Nanobody mutations against a Methanothrix harundinacea TPR-repeat protein

The target is a TPR-repeat protein from Methanothrix harundinacea: MKRPSEALDCYDVAAGIDPTDGAVWRNRGTILQSLGRLEEAVESYDRALAIDPASADLWYIRGTALDGLMRHEEAIESYDSALAINPGDARSWNRKGDAFYKLGQHRKAVECYDKFIELSSR

The starting nanobody, numbered sequentially along its chain: QVQLQESGGGLVQPGGSLRLSCAASGSISKFPFMGWYRQAPGKQRELVAAILDNGEETYADSVKGRFTISRDNAKNTVYLQMNSLKPEDTAVYYCTALEDGSSPFYWGQGTQVTVSS

The predicted pose of the binder on its target:
Amino acid sequence: MKRPSEALDCYDVAAGIDPTDGAVWRNRGTILQSLGRLEEAVESYDRALAIDPASADLWYIRGTALDGLMRHEEAIESYDSALAINPGDARSWNRKGDAFYKLGQHRKAVECYDKFIELSSR
Amino acid sequence: QVQLQESGGGLVQPGGSLRLSCAASGSISKFPFMGWYRQAPGKQRELVAAILDNGEETYADSVKGRFTISRDNAKNTVYLQMNSLKPEDTAVYYCTALEDGSSPFYWGQGTQVTVSS
């Protein structure tokens, strides 16, 4: 596998050639996230979402980057966007619960965890 | 890896009481969420009560005022006191716990509660 910094250079070139390729922006974001450059990762995911806003997976991973930045309210909004597209996404329910828990909104956290458990028990 | 074991189920007449226990093989102080679920024959599993590590309790509407959840961290045990039992409370009751943030949840094997005359 290419080193993450070399992979990032490749995606930077690809984005320069075709900035309308949502997959390039998504992949750039995941590399940035693996490097701990979370603000830049969110920016890349936002560019990918501007191209294809109907991707539940992309809203989910954007939420995880926001959680890593301790921006929990924004993460919840991102998970809600993922759940609007795919309400059966147990991952998003679990992460939303964790974000509410960290915000001290414990009743809402329990509601999310209940949904996560329900979907994971099917 | 924590194991959960339920006990205290049985047959009881309507209006009776039971106390369920959920003993953990390890410390429960690290679980932000512990709860009791139940599954009646032919129905989906549903949340009955949950207790957070800060002591906050949550109840299904159908059991509010009748059931009380509590935790005893020193004994690594969560309890469900069930009063004023009704036939519709008949189910297998499962204890569950979630670790912080990312781990799969843990289930007990269940204990049967039967409420019939």

Every structure and binding outcome here comes from prediction rather than measurement.

Step 1. What do the nanobody mutations L52K/G101Q, in CDR2 and CDR3, do? Result: Predicted binding is weaker, so the starting design stays. Neither version is placed reliably on the target, so contacts cannot explain the drop.

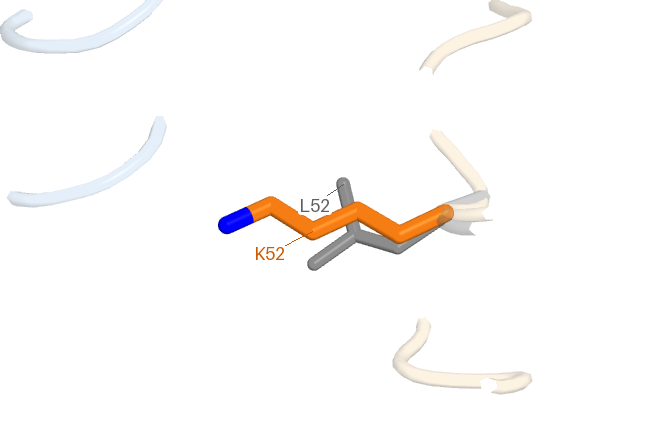
L52K, with the old binder laid onto the new pose and no target residue close enough to draw; close-ups show old side chains gray, new ones orange and target residues blue. These views use one predicted model apiece and draw its polar contacts as dashes; only those that persist from model to model count as bonds in the text.

Step 2. Does N54T/L98F, which branches a CDR2 side chain and adds a ring to CDR3, matter? Result: It scores level with the start and is dropped. The binding geometry remains uncertain.

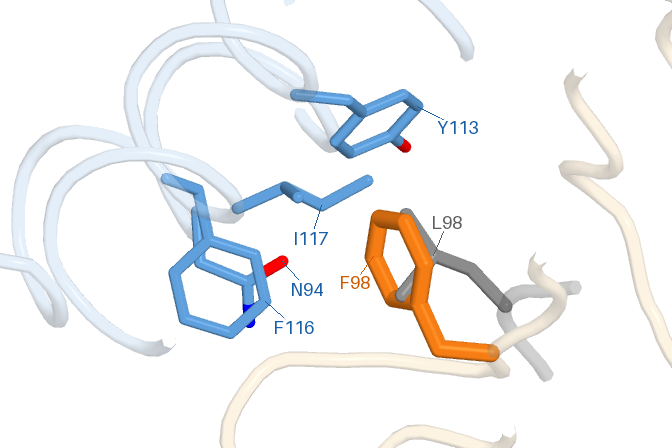
L98F with target N94, Y113, F116 and I117.

Step 3. What if F33T/E56N removes a CDR1 ring and a CDR2 charge? Result: It is predicted to be damaging and is discarded. There is no dependable interface to interpret.

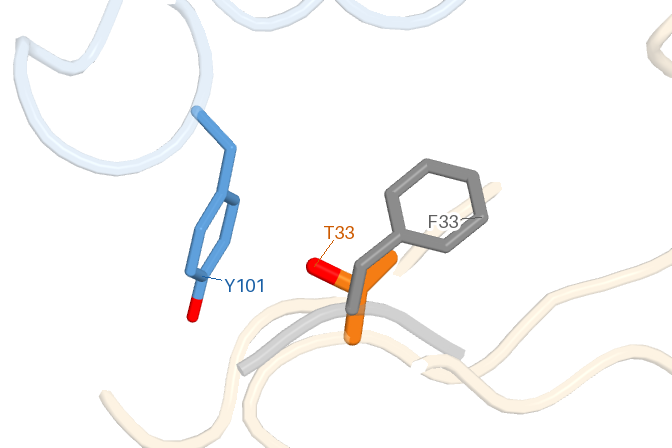
F33T with target Y101, the old binder laid onto the new pose.

Step 4. How does P32V/L98M, keeping both loop positions nonpolar, fare? Result: Predicted affinity is about the same. The nanobody's placement stays unsettled, and the start is retained.

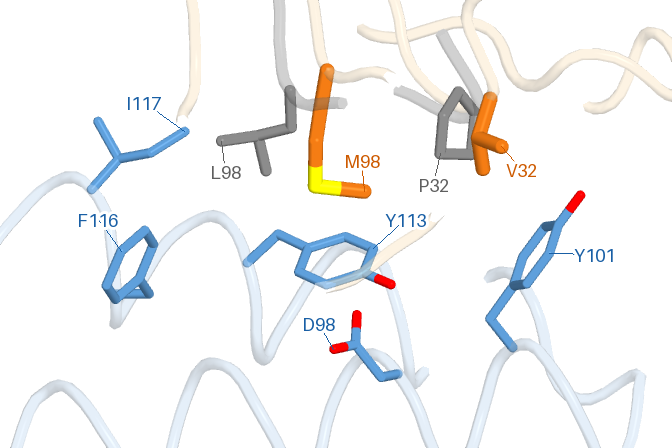
P32V/L98M with target D98, Y101, Y113, F116 and I117.

Step 5. What about E56R/L98P, reversing a CDR2 charge and constraining the CDR3 backbone? Result: It scores below the start and is dropped, again without trustworthy contacts to say why.

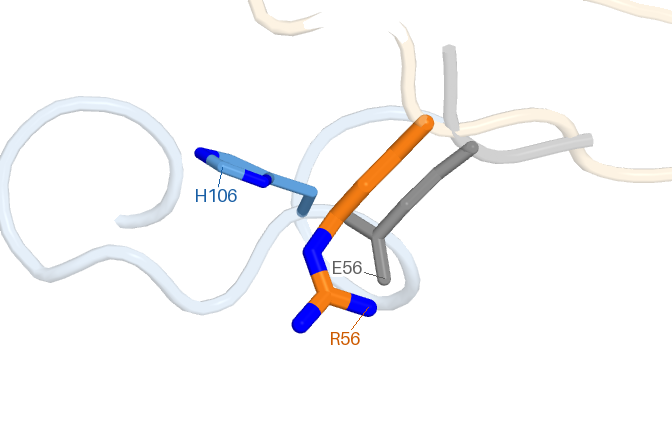
E56R with target H106.

Step 6. What happens when L52D/D53T shifts an acid along CDR2? Result: Predicted affinity is lower, and the pose is still doubtful. The start remains the best design so far.

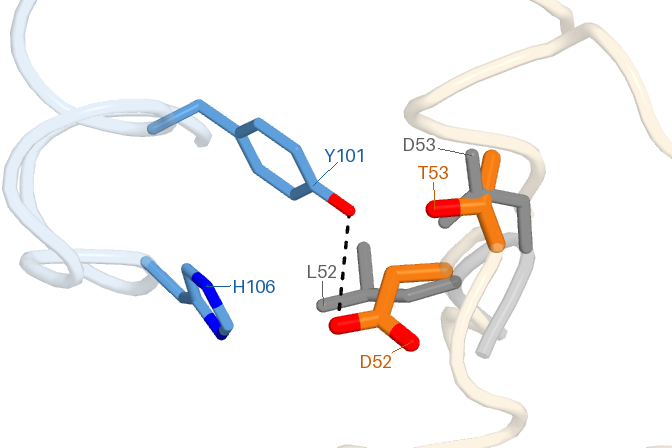
L52D/D53T with target Y101 and H106, the old binder laid onto the new pose.

Step 7. What happens when E56A/T58D shifts another CDR2 acid? Result: Predicted binding is far stronger, and both mutations are kept. A credible pose emerges, with binder A56 against target H106 and binder D58 against target V110. Small, neutral alanine may fit beside the histidine better than glutamate, but neither mutation is tested alone.

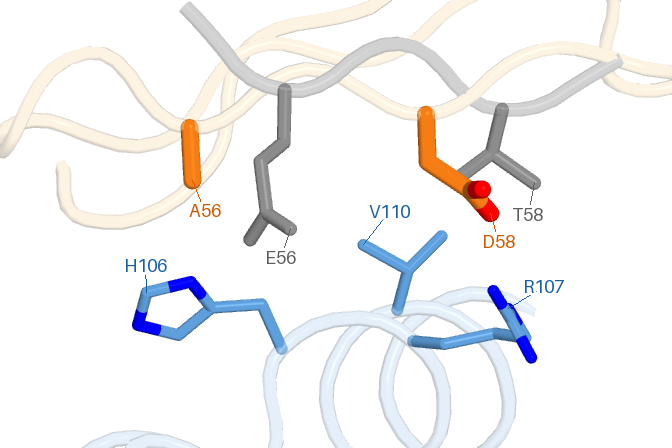
E56A/T58D with target H106, R107 and V110.

Step 8. How does P32K/S103D, adding charges to CDR1 and CDR3, compare? Result: It scores far above the best design so far and replaces it. Binder P32 only grazes target Y113, whereas K32 lies against that ring, hydrogen-bonds to target N94 and forms a salt bridge with target D98. Lysine's long stem and charged tip plausibly suit this mixed patch. Binder position 103 makes only glancing contacts before and after, though its share cannot be separated. Binder Y37, L52 and N54 gain packing on target D114, Y113 and Y101 respectively, while binder F33 leaves target V110.

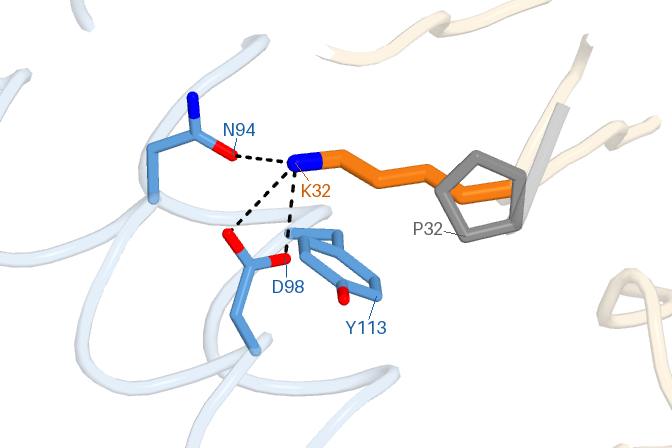
P32K with target N94, D98 and Y113.

Step 9. What does trimming CDR2 with D58S/Y59A do? Result: It is predicted to be tolerated, but is not adopted. Binder S58 keeps the packing on target V110 and loses the salt bridge that D58 by now makes with target R107. Binder position 59 loses a faint contact with the same arginine, which seems to contribute little.

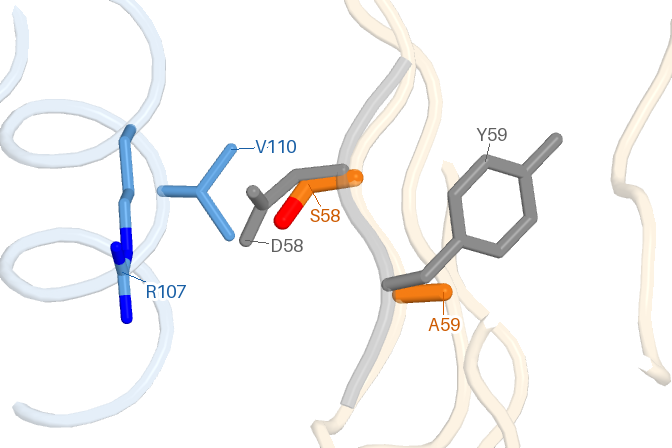
D58S/Y59A with target R107 and V110.

Step 10. What follows from F33I/F105Y, replacing phenylalanines in CDR1 and CDR3? Result: Predicted affinity is far lower, and the pair is rejected. Binder I33 keeps target Y113 but trades I117 for V110. Binder Y105 extends its packing from target S120 to I117 and S121, hydrogen-bonding to both serines' backbones. However, binder L52 loses target Y113, and binder W107 loses its hydrogen bond to target S121. The new contacts apparently cannot offset the disturbance.

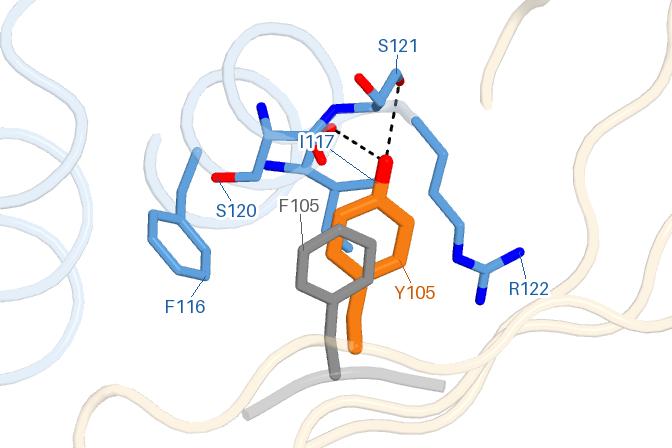
F105Y with target F116, I117, S120, S121 and R122.

Step 11. How does CDR2 take the beta-branched pair L52V/N54T? Result: It is predicted to be severely damaging and is dropped. Binder L52 spans target Y101, H106, V110 and Y113, while V52 reaches only H106. Binder T54 stays against target Y101 but lacks asparagine's hydrogen bond to target H106. Lost reach probably outweighs the new packing of binder F33 on target V110 and binder L98 on target I117.

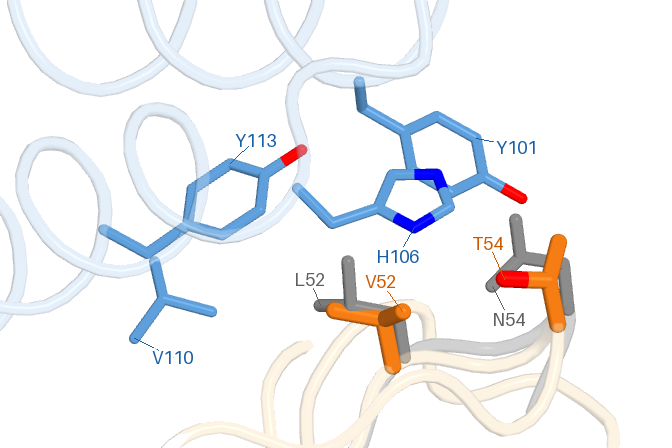
L52V/N54T with target Y101, H106, V110 and Y113.

Step 12. What does loosening the CDR2 and CDR3 backbones with D53G/P104D bring? Result: It is predicted to be advantageous and is carried forward. Binder position 53 gives up a hydrogen bond to target Y101, and position 104 has no lasting contact either way. Their neighbours gain hydrogen bonds: the binder's N54 backbone to target Y101, and its S102 backbone and D103 to target N94. Binder D100 also no longer sits near the like-charged target D98. The benefit may therefore come from the loops settling differently.

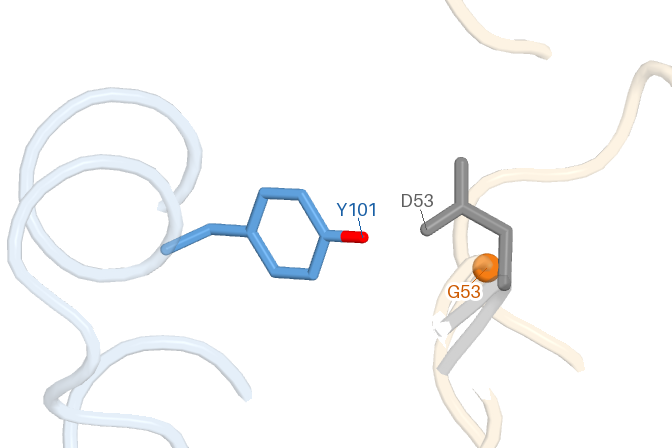
D53G with target Y101.

Step 13. Where does F33H/N54T, with a polar ring in CDR1, stand? Result: It scores below the best design so far and is set aside. Binder H33 holds target Y113 but loses I117, which binder Y37 picks up. Binder T54 keeps its contacts with target Y101 but rests on H106 without hydrogen-bonding. Either loss could be responsible.

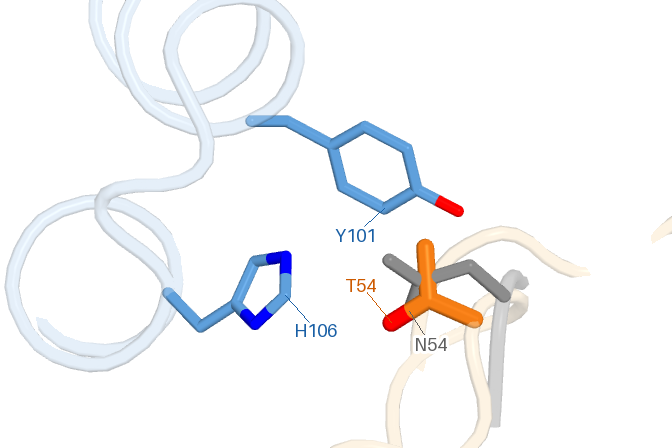
N54T with target Y101 and H106.

Step 14. Does Y59K/S102G, in CDR2 and CDR3, change anything? Result: Predicted binding is essentially unchanged, and neither mutation is kept. Binder position 59 still just brushes target R107. Binder G102 retains the backbone hydrogen bond to target N94 and adds one to R95, interactions that need no side chain.

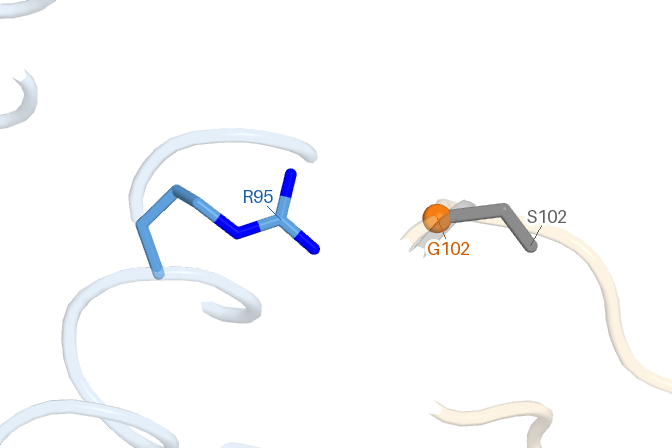
S102G with target R95.

Step 15. What comes of placing tyrosines in CDR3 with D103Y/F105Y? Result: The pair is predicted to be tolerated and is not retained. Binder Y103 exchanges a hydrogen bond to target N94 and a salt bridge with target R95 for hydrogen bonds to target Y60 and R95, plus packing on R91 and N94. Binder Y105 bonds to the backbone of target S120 but cedes target I117 to binder Y37, T96 and L98. Binder S102 loses its bond to target N94. Gains and losses seem to cancel.

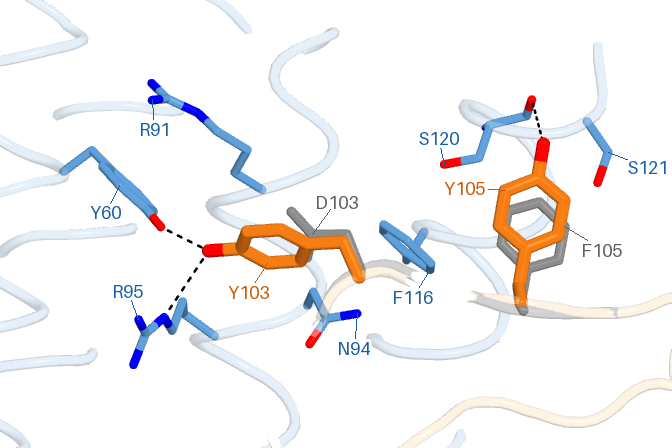
D103Y/F105Y with target Y60, R91, N94, R95, F116, S120 and S121.

Step 16. How does F33N/A56L, smaller in CDR1 and larger in CDR2, perform? Result: Predicted binding is weaker, so it is discarded. Binder N33 keeps target Y113 but loses I117, while binder L56 meets target H106 just as alanine does. Binder Y37 and L98 take up target I117, yet may not make up for the missing hydrophobic ring.

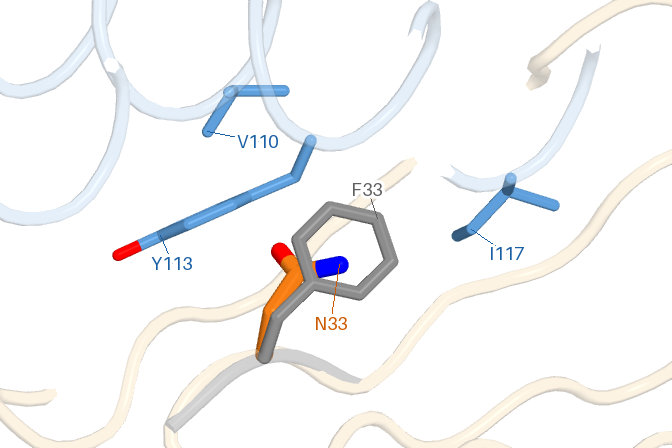
F33N with target V110, Y113 and I117.

Step 17. What about leucines in CDR1 and CDR3, with S29L/F105L? Result: It scores about even and is not adopted. Binder position 29 makes no stable contact in either form. Binder L105 keeps target I117 but loses F116 and S120, while binder K32 and Y37 gain packing on target D98 and I117 respectively. A ring at 105 appears dispensable.

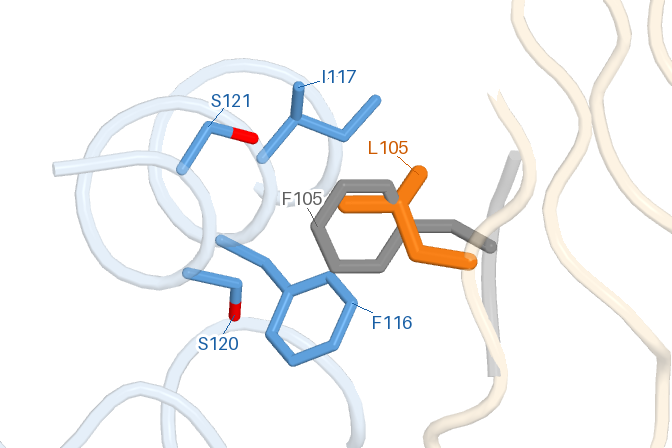
F105L with target F116, I117, S120 and S121.

Step 18. What is the effect of F33W/S102R, enlarging side chains in CDR1 and CDR3? Result: Predicted affinity is lower, and the pair is dropped. Binder W33 still covers target Y113 and I117, and binder R102 keeps the backbone bond to target N94, so the contacts leave this decline unexplained.

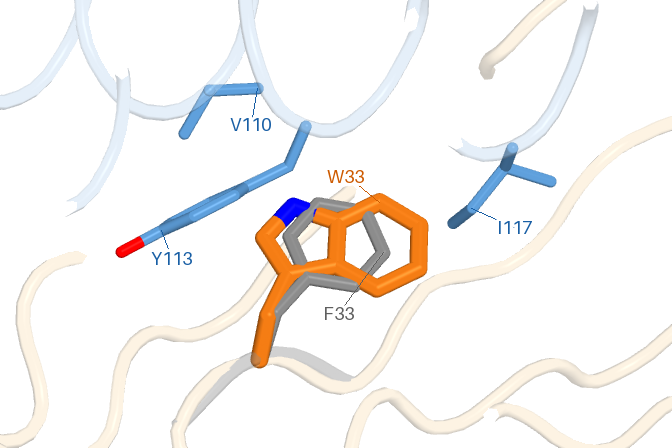
F33W with target V110, Y113 and I117.

The best design overall comes from step 12 and carries P32K/D53G/E56A/T58D/S103D/P104D. Its interface is confidently modelled, and its predicted binding is far stronger than that of the start.

Final sequence: QVQLQESGGGLVQPGGSLRLSCAASGSISKFKFMGWYRQAPGKQRELVAAILGNGAEDYADSVKGRFTISRDNAKNTVYLQMNSLKPEDTAVYYCTALEDGSDDFYWGQGTQVTVSS

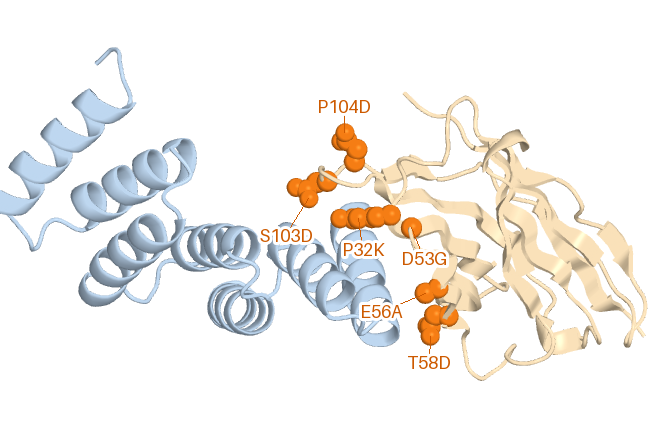
The final complex, with the target pale blue, the binder pale orange and side chains that differ from the start as orange spheres.

The predictions favor a binder that covers the target's helical patch of V110, Y113, F116 and I117 with hydrophobic side chains, here F33, L52, L98 and F105. In the binder's framework, Y37 and L47 meet target D114, and W107 meets target I117 and S121.

Around that patch, they favor lysine at binder position 32 for target D98 and N94, asparagine at 54 for target Y101 and H106, and alanine at 56 beside H106. Binder D58 and D103 pair with target R107 and R95, although serine and tyrosine respectively are tolerated. G53 and D104 are favored together, and positions 59 and 105 accept some variety.

The predictions argue against replacing binder F33, shortening or charging L52, or giving up the hydrogen bond from N54 to target H106. Every such design scores lower, though each carries a second mutation, so these preferences remain inferences.